A protein surface that mixes charges with small nonpolar groups poses an awkward chemical problem. A binder has to cover the nonpolar parts while leaving each charge either in water or beside a suitable partner. Here the surface is a largely helical site on a stress responsive protein from Pseudomonadota, and the binder is a nanobody. All structures and outcomes described are computed, and none is measured.

Target sequence: MILHIVLFTFKDGYSWQSPAALTAEAKSKDHPSHIQEIIAWMTGRNISDRDIAADFAVAGVFTDQAALQRYRVDPDHHVGATLWAKIATWQIIDIDLSADSCGVEGFHALMAVDSDSQD

Starting nanobody: QVQLVESGGGLVQPGGSLRLSCAASRSNISKDDAGWYRQAPGKERESVASHSPEGLGSYADSVKGRFTISRDNAKNTVYLQMNSLKPEDTAVYYCTTLNEESQEISWGQGTQVTVSS

This is the structural model for those sequences.
């Protein structure tokens, strides 16, 4: 299983007070209702006041790399990517959750809590 | 900056076919994600097809099996082959590219497709 994490940082002139940011956030939260490859999903706004903090995070769980690639090219994902590209830059990390070096014991429990949660 | 110009739109009868072209200039798009969107009168713009630099295509359910997205890197051009056209496919069609490394997005100005008898 693959954990896909994206950290977004607003470009100059954009913030959570921008209507475009609210639209991009809403599309990100809506991806699981349109993209069947998503096994588990969460989004969240940054609460840190540190200069190194990003502004928003998305985390998704996928069966394998092939499922992740189908997610990446999905038309619904492309809508989300175009909304974010206007207002932010991002960095990604993909983590193989089956790797022995992956210290995920507690993290698996958190991710399995509820994809149906009202977060 | 990438400049995108769509062509190939027009009036066609139901069941007909059109091929849309999106010619890119000022930069090479071989490493970009490409997409086609459409907007019908009174409706929101919707994504209909996407194509990765690796050649993977994906489609909205409403057009799957009828539309095919492709690209020709030698011509710096993205295509949308539209077959078995229906009146519901009537819209302005927009080409878009997203460069994954620079995270810049570009849009064309659109080409009209009208499916009517």
């Amino acid at each position: 299983m693959i954990l896909h994490i994206v950290l977004f940082t607003f470009k100059d002139g954009y913030s959570w007070q921008s209507p475009a940011a609210l639209t991009a956030e809403a599309k990100s939260k809506d991806h699981p209702s349109h993209i069947q490859e998503i096994i588990a999903w969460m989004t969240g706004r940054n609460i840190s006041d540190r200069d190194i903090a990003a502004d928003f995070a998305v985390a998704g769980v996928f069966t394998d790399q092939a499922a992740l690639q189908r997610y990446r090219v999905d038309p619904d994902h492309h809508v989300g990517a175009t909304l974010w590209a206007k207002i932010a830059t991002w960095q990604i990390i993909d983590i193989d959750l089956s790797a022995d070096s992956c210290g995920v014991e507690g993290f698996h429990a958190l991710m399995a809590v509820d994809s149906d949660s009202q977060d | 900056q990438v400049q995108l110009v769509e062509s190939g739109g027009g009036l066609v009868q139901p069941g007909g076919s059109l091929r849309l072209s999106c010619a890119a200039s000022r930069s090479n798009i071989s490493k970009d994600d490409a997409g086609w969107y459409r907007q019908a009168p009174g409706k929101e713009r919707e994504s209909v097809a996407s194509h990765s630099p690796e050649g993977l295509g994906s489609y909205a359910d409403s057009v799957k099996g009828r539309f095919t997205i492709s690209r020709d890197n030698a011509k710096n051009t993205v295509y949308l082959q539209m077959n078995s056209l229906k009146p519901e496919d009537t819209a302005v069609y927009y080409c878009t590219t997203l460069n994954e490394e620079s995270q810049e997005i570009s849009w064309g100005q659109g080409t009209q497709v009208t499916v009517s008898s």

Numbering runs sequentially along each chain and follows no antibody scheme. At the start, the nanobody's CDR2 loop lies over target Gln69 and Val73, and its framework meets Pro75, His78, Val79 and Thr82. CDR3 reaches toward target Ala81, Ala85, Thr89 and Trp90, while binder Asp33, Glu54 and Glu100 form salt bridges with target Arg72. Each step alters the working design, meaning the best one so far, and is compared with it.

The first step, Ser58→Asp in CDR2, brings a large predicted loss. The serine rests against target Val73, whereas the variant has no reliable modelled pose. Target Asp74 lies nearby, so repulsion between carboxylates is a plausible cause.

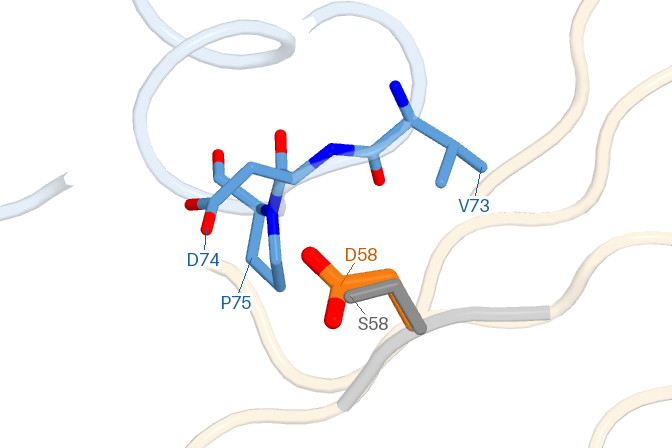
Ser58→Asp, overlaid on the earlier pose near target Val73, Asp74 and Pro75, with the old side chain gray, the new one orange and target residues blue. These views use one predicted model apiece and draw its polar contacts as dashes; a bond that most other predictions lack is treated as absent in the text.

With Leu56→Phe, also in CDR2, computed binding goes down sharply. Leucine fits against target Gln69 and Val73, but the phenylalanine variant cannot be placed with confidence. Both side chains are hydrophobic, which suggests that a rigid ring is a poor substitute for the branched shape.

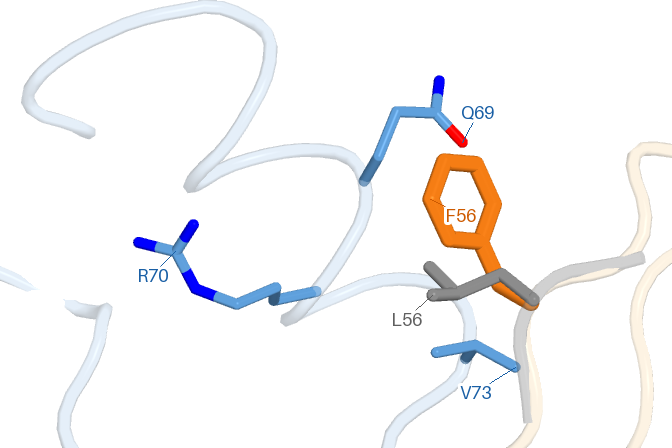
Leu56→Phe, overlaid on the earlier pose near target Gln69, Arg70 and Val73.

Ser58→Trp gives a far poorer predicted binder. In place of serine's small contact with target Val73 there is an indole ring, and no dependable pose emerges. A broad, mostly nonpolar ring may be ill suited to the charged surroundings of that valine.

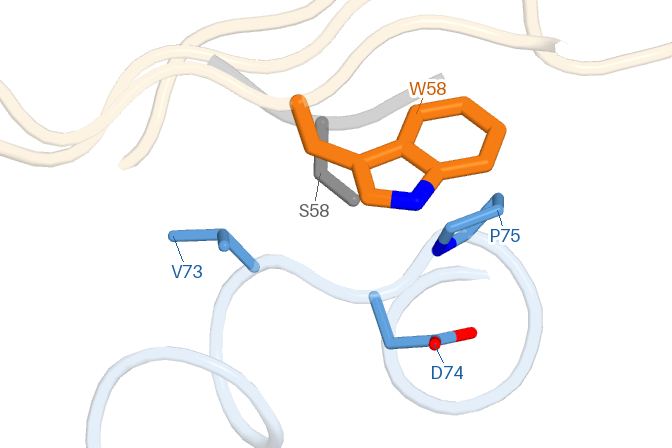
Ser58→Trp beside target Val73, Asp74 and Pro75.

The next replacement, Ser50→Arg in CDR2, ranks much lower. Ser50 also touches target Val73, and with arginine the binding arrangement becomes uncertain. One possibility is that the positive charge is forced against a mostly nonpolar patch, where it sheds water without finding a partner.

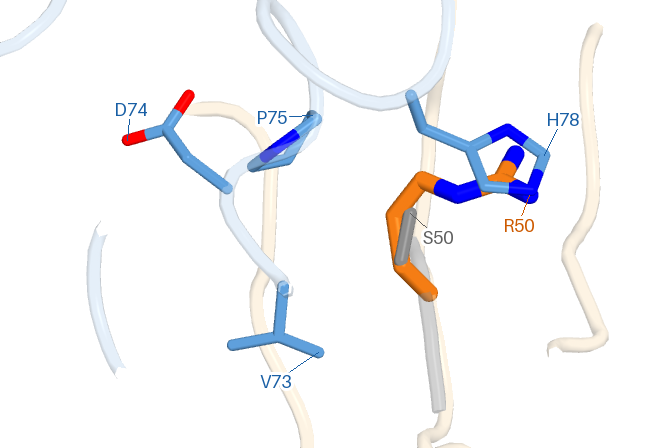
Ser50→Arg, overlaid on the earlier pose near target Val73, Asp74, Pro75 and His78.

Ser58→Tyr is predicted to be very harmful. Tyrosine keeps a hydroxyl group, but carries it on a stiff ring, well beyond the spot where serine meets target Val73. As with tryptophan, no convincing complex results, and the starting sequence remains the working design.

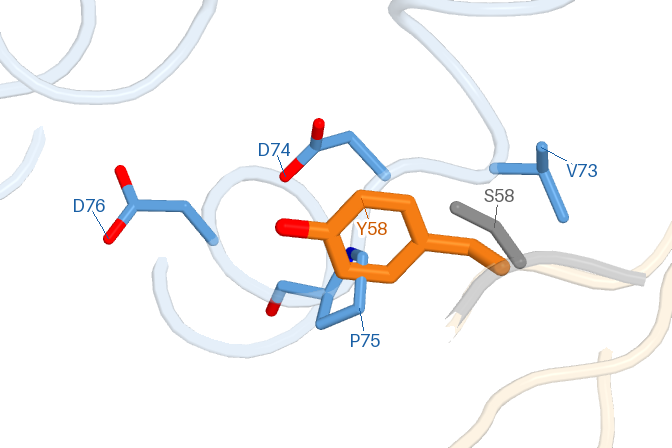
Ser58→Tyr, overlaid on the earlier pose near target Val73, Asp74, Pro75 and Asp76.

In CDR3, Gln103→Ala yields a predicted gain. Glutamine lies against target Thr89 and Trp90 and hydrogen bonds to the Trp90 backbone. Alanine instead touches target Ala85 and Thr89, and its backbone hydrogen bonds to target Lys11. Binder Glu100 also comes to rest on Trp90. Removing the flexible amide may let the loop settle differently, showing that a side-chain hydrogen bond can be dispensable. Ala103 joins the working design.

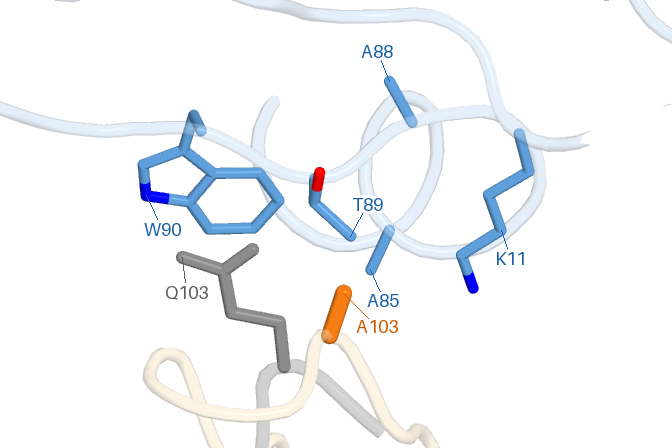
Gln103→Ala among target Lys11, Ala85, Thr89 and Trp90.

Glu54→Asp, in CDR2, ranks far below this new working design. The glutamate now only grazes target Gln69 and Arg72. The shorter aspartate hydrogen bonds to Gln69, as does binder Ser52, but binder Ser50 loses touch with target Val73. The loop may be trading nonpolar contact for exposed hydrogen bonds, though that hardly explains so large a drop.

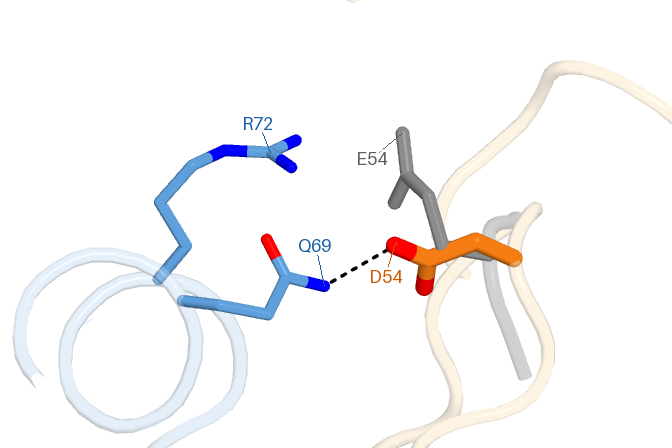
Glu54→Asp near target Gln69 and Arg72.

Computed binding goes down with Asp33→Leu in CDR1. In the working design the aspartate is at the fringe of target Arg72 and His78, and leucine merely brushes Arg72. Binder Ser50 takes over from Tyr37 in hydrogen bonding to His78, Glu100 exchanges packing on target Trp90 for a backbone hydrogen bond, and Trp107 gains contact with target Thr82. Even a loosely placed negative charge may be useful near the arginine.

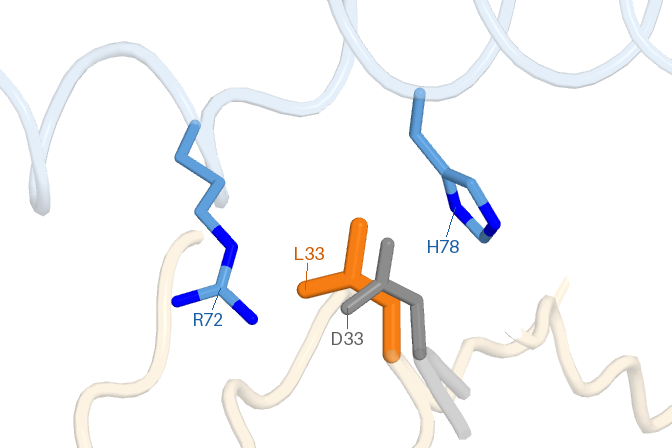
Asp33→Leu near target Arg72 and His78.

The CDR3 pair Leu98→Asn/Glu100→Leu causes a large predicted loss. Leu98 covers target Ala81, while Glu100 pairs with target Arg72 and lies on Trp90. The variant, which has no trustworthy pose, puts a polar group at a nonpolar contact and removes the charge from a salt bridge. Either change could be responsible.

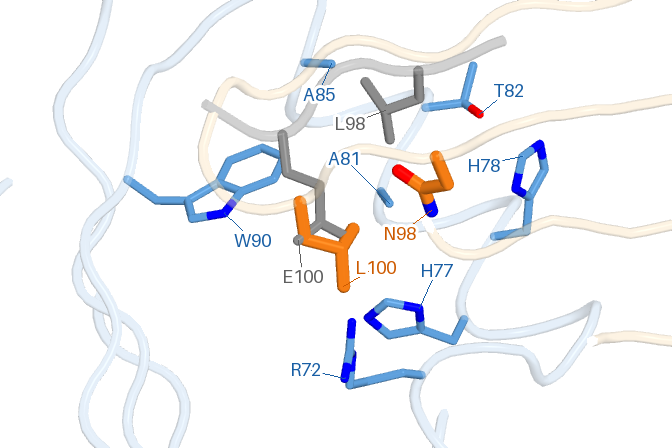
Leu98→Asn/Glu100→Leu near target Arg72, Ala81 and Trp90.

Ser58→Phe likewise makes a much poorer predicted binder. Serine's contact with target Val73 gives way to an unresolved arrangement. Since phenylalanine, tyrosine and tryptophan fare alike, the difficulty probably lies in the aromatic ring they share, placed close to target Glu37 and Asp74.

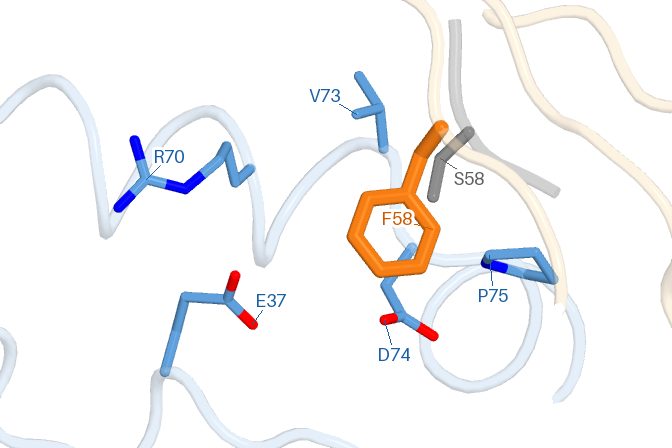
Ser58→Phe near target Glu37, Arg70, Val73, Asp74 and Pro75.

Gly57→Ala, in CDR2, is predicted to be strongly harmful. Both residues make only glancing contact with target Val73. Binder Ser58 gains contact with target Pro75, while Ser50 loses the contact it has with target His78 in the working design. These small shifts do not account for the result. Glycine may permit a backbone conformation that alanine strains.

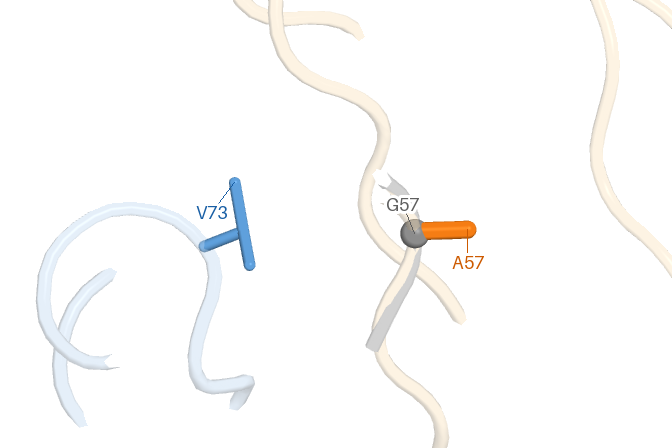
Gly57→Ala beside target Val73.

With Thr96→Glu at the base of CDR3, the design ranks much lower. Threonine scarcely reaches target His78, whereas glutamate presses against it and hydrogen bonds to both His78 and target Thr82. Binder Tyr37 meanwhile loses its hydrogen bond to the target Val79 backbone. The new bonds may not repay the cost of taking a carboxylate out of water.

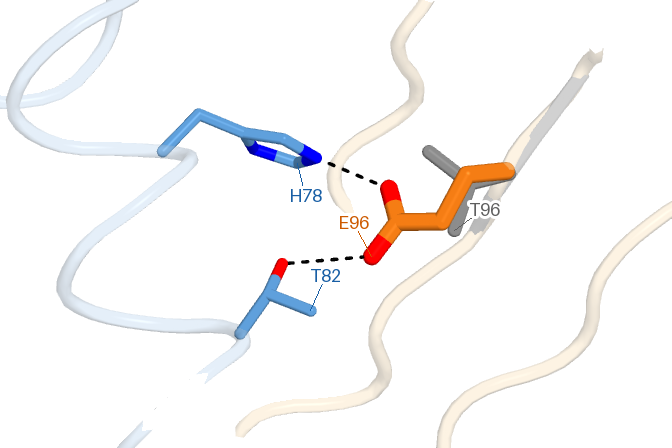
Thr96→Glu beside target His78 and Thr82.

Computed binding falls steeply with Glu100→Tyr. The tyrosine spreads over target Arg72, His77, Ala81 and Trp90, hydrogen bonding to His77 and, through its backbone, to Trp90. Binder Ser50 also gains a hydrogen bond to the target Val73 backbone. However, glutamate's salt bridge with Arg72 is gone. This single replacement suggests that the charge pairing is worth more than a broader neutral contact.

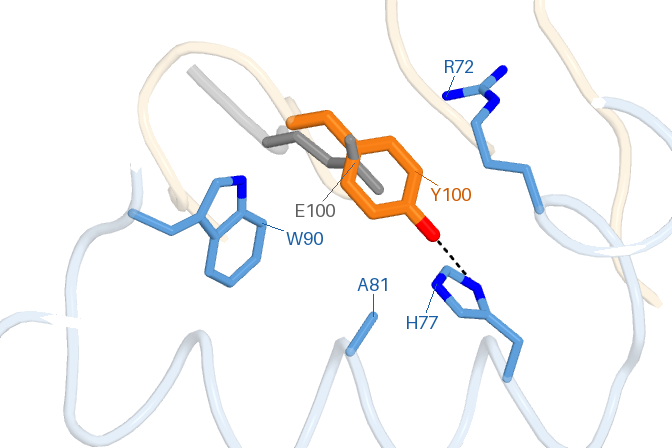
Glu100→Tyr among target Arg72, His77, Ala81 and Trp90.

In CDR1, Gly35→Thr produces a large predicted loss. Glycine sits just within reach of target His78, and the threonine variant finds no well-defined pose. A branched side chain probably intrudes on space needed by the histidine or by neighbouring binder residues.

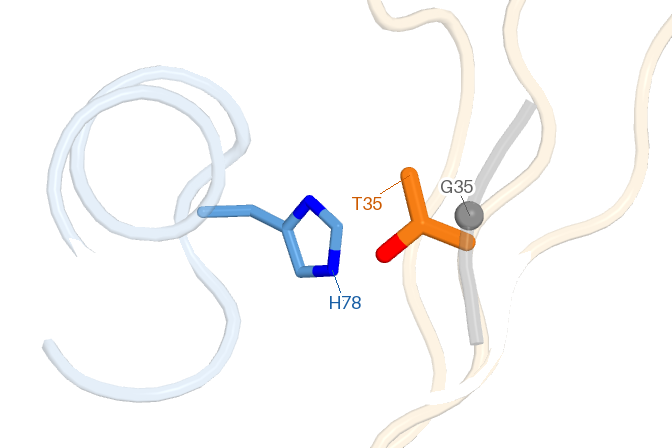
Gly35→Thr beside target His78.

Ser50→Lys ranks far lower than the working design. Here the serine touches both target Val73 and His78, and lysine leaves the placement of the nanobody in doubt. The parallel with arginine strengthens the inference that this patch accommodates a positive charge poorly.

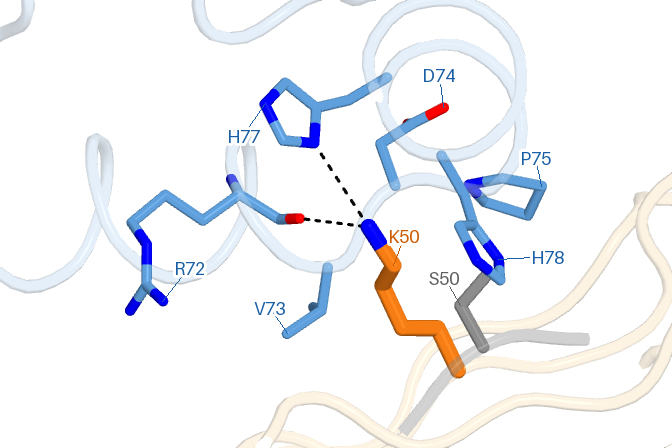
Ser50→Lys near target Arg72, Val73, Pro75 and His78.

Gly35→Ser/Tyr59→Phe, spanning CDR1 and CDR2, is a poorer predicted binder. Ser35 makes firmer contact with target His78 than glycine does, but binder Ser50 loses its own contact with that ring. Position 59 stays at the margin of target Pro75 with either residue. Crowding at position 35 would agree with the threonine result, although the missing hydroxyl at 59 could also contribute.

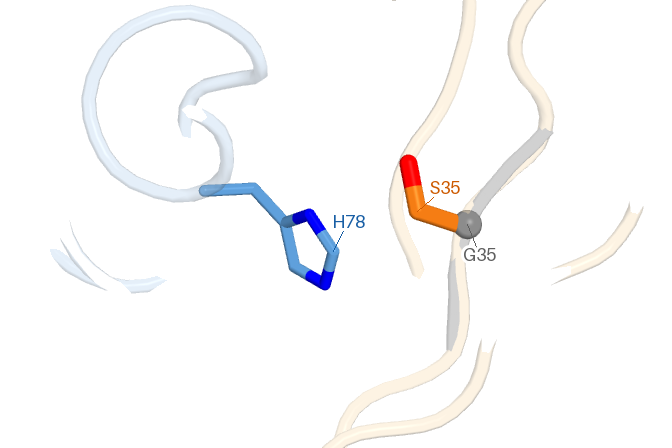
Gly35→Ser beside target His78.

The CDR2 pair Ser50→Trp/Ser52→Asp is predicted to be helpful. Trp50 keeps serine's contacts with target Val73 and His78 and extends onto Pro75. Asp52 stays against Val73 and adds a hydrogen bond to target Gln69. The partners of His78 change as well: binder Asp33 now lies against it and hydrogen bonds to it. Binder Tyr37 gives up its packing and hydrogen bond there, along with its bond to the Val79 backbone, and bonds to target Thr82 instead.

A neutral ring plausibly suits the valine, proline and histidine surface, and its fit suggests that size alone does not explain the arginine and lysine results. Neither replacement is tested separately, so the credit belongs to the pair, and both are carried forward.

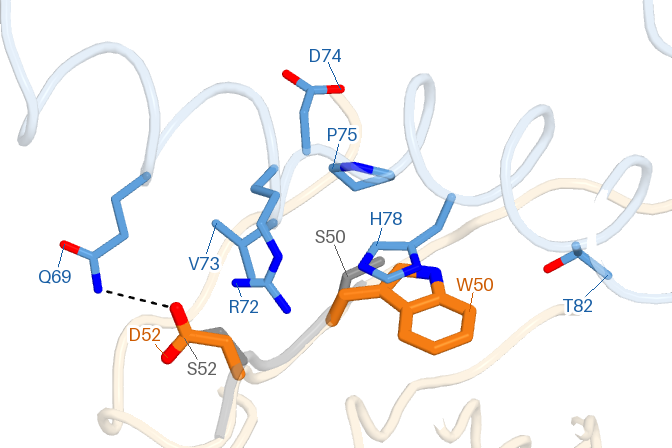
Ser50→Trp/Ser52→Asp near target Gln69, Val73, Pro75, His78 and Thr82.

On this background, Ser58→Arg makes computed binding go up. Where serine touches only target Val73, arginine lies along Arg70, Val73 and Asp74, forms salt bridges with target Glu37 and Asp74, and hydrogen bonds to the Arg70 backbone. These gains apparently outweigh the nearby positive charge of Arg70 and the loss of contact between binder Ala103 and target Thr89. A flexible chain with a cationic tip can complement this acidic spot in a way that aspartate and aromatic rings cannot, although those were tested before positions 50 and 52 changed. Arg58 is kept.

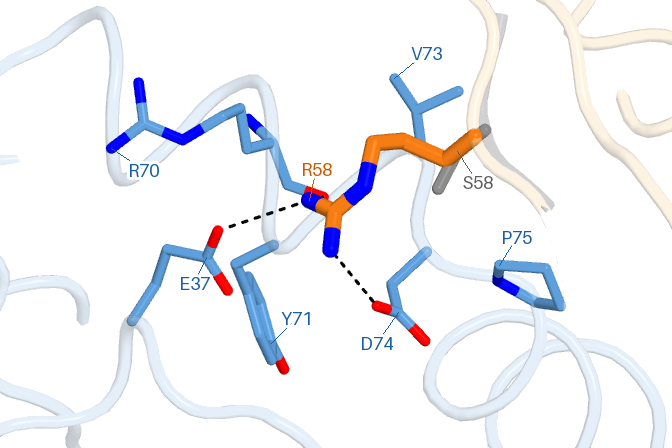
Ser58→Arg among target Glu37, Arg70, Val73 and Asp74.

Ala103→Ile is predicted to be harmless, ranking about level with the working design. Alanine by now touches target Ala85 and Trp90, and isoleucine retains these contacts while also reaching Thr89. The position seems to have room for a larger aliphatic group without rewarding it, so alanine stays.

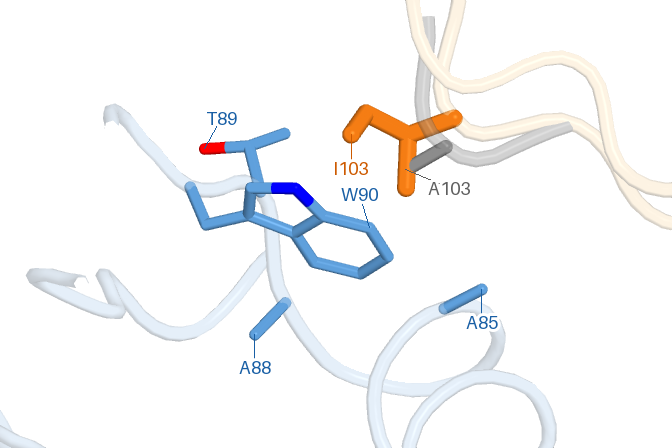
Ala103→Ile near target Ala85, Thr89 and Trp90.

The best design overall therefore carries Ser50→Trp/Ser52→Asp/Ser58→Arg/Gln103→Ala. It ranks far higher than the starting nanobody, and its interface is modelled with confidence.

Final nanobody: QVQLVESGGGLVQPGGSLRLSCAASRSNISKDDAGWYRQAPGKERESVAWHDPEGLGRYADSVKGRFTISRDNAKNTVYLQMNSLKPEDTAVYYCTTLNEESAEISWGQGTQVTVSS

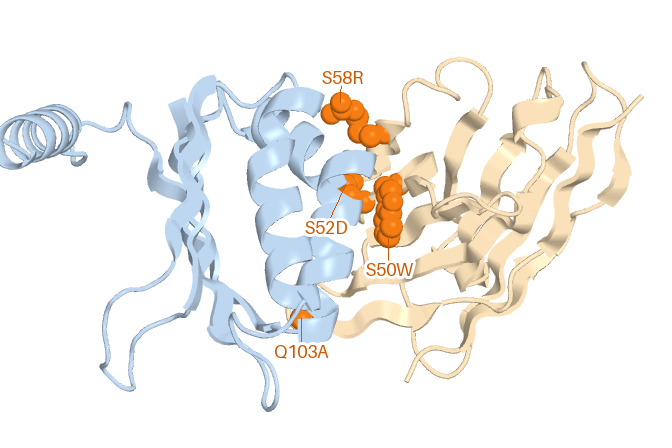
The final complex, with the target pale blue, the binder pale orange and the side chains that differ from the start as orange spheres.

The predictions favor a binder that covers target Val73, Pro75 and His78 with neutral side chains and matches the charges around them. Trp50 supplies the central cover, in combination with Asp52 bonding to target Gln69, and Leu56 adds an aliphatic contact alongside. Target Glu37 and Asp74 call for a long, positive side chain at binder position 58. Target Arg72 calls for acidic partners, Glu100 and Asp33. Farther along, binder Tyr37, Ile105 and Trp107 meet target Thr82, while either alanine or isoleucine serves at position 103, beside target Ala85 and Trp90.

The predictions also favor keeping glycine at binder positions 35 and 57 and glutamate at 54. They argue against a positive charge at 50, an acid at 58 or 96, and aromatic rings at 56, 58 or 100. Extra contacts alone are a poor guide at this site, where what appears to count is that each side chain fits the available space and each enclosed charge has a complementary partner.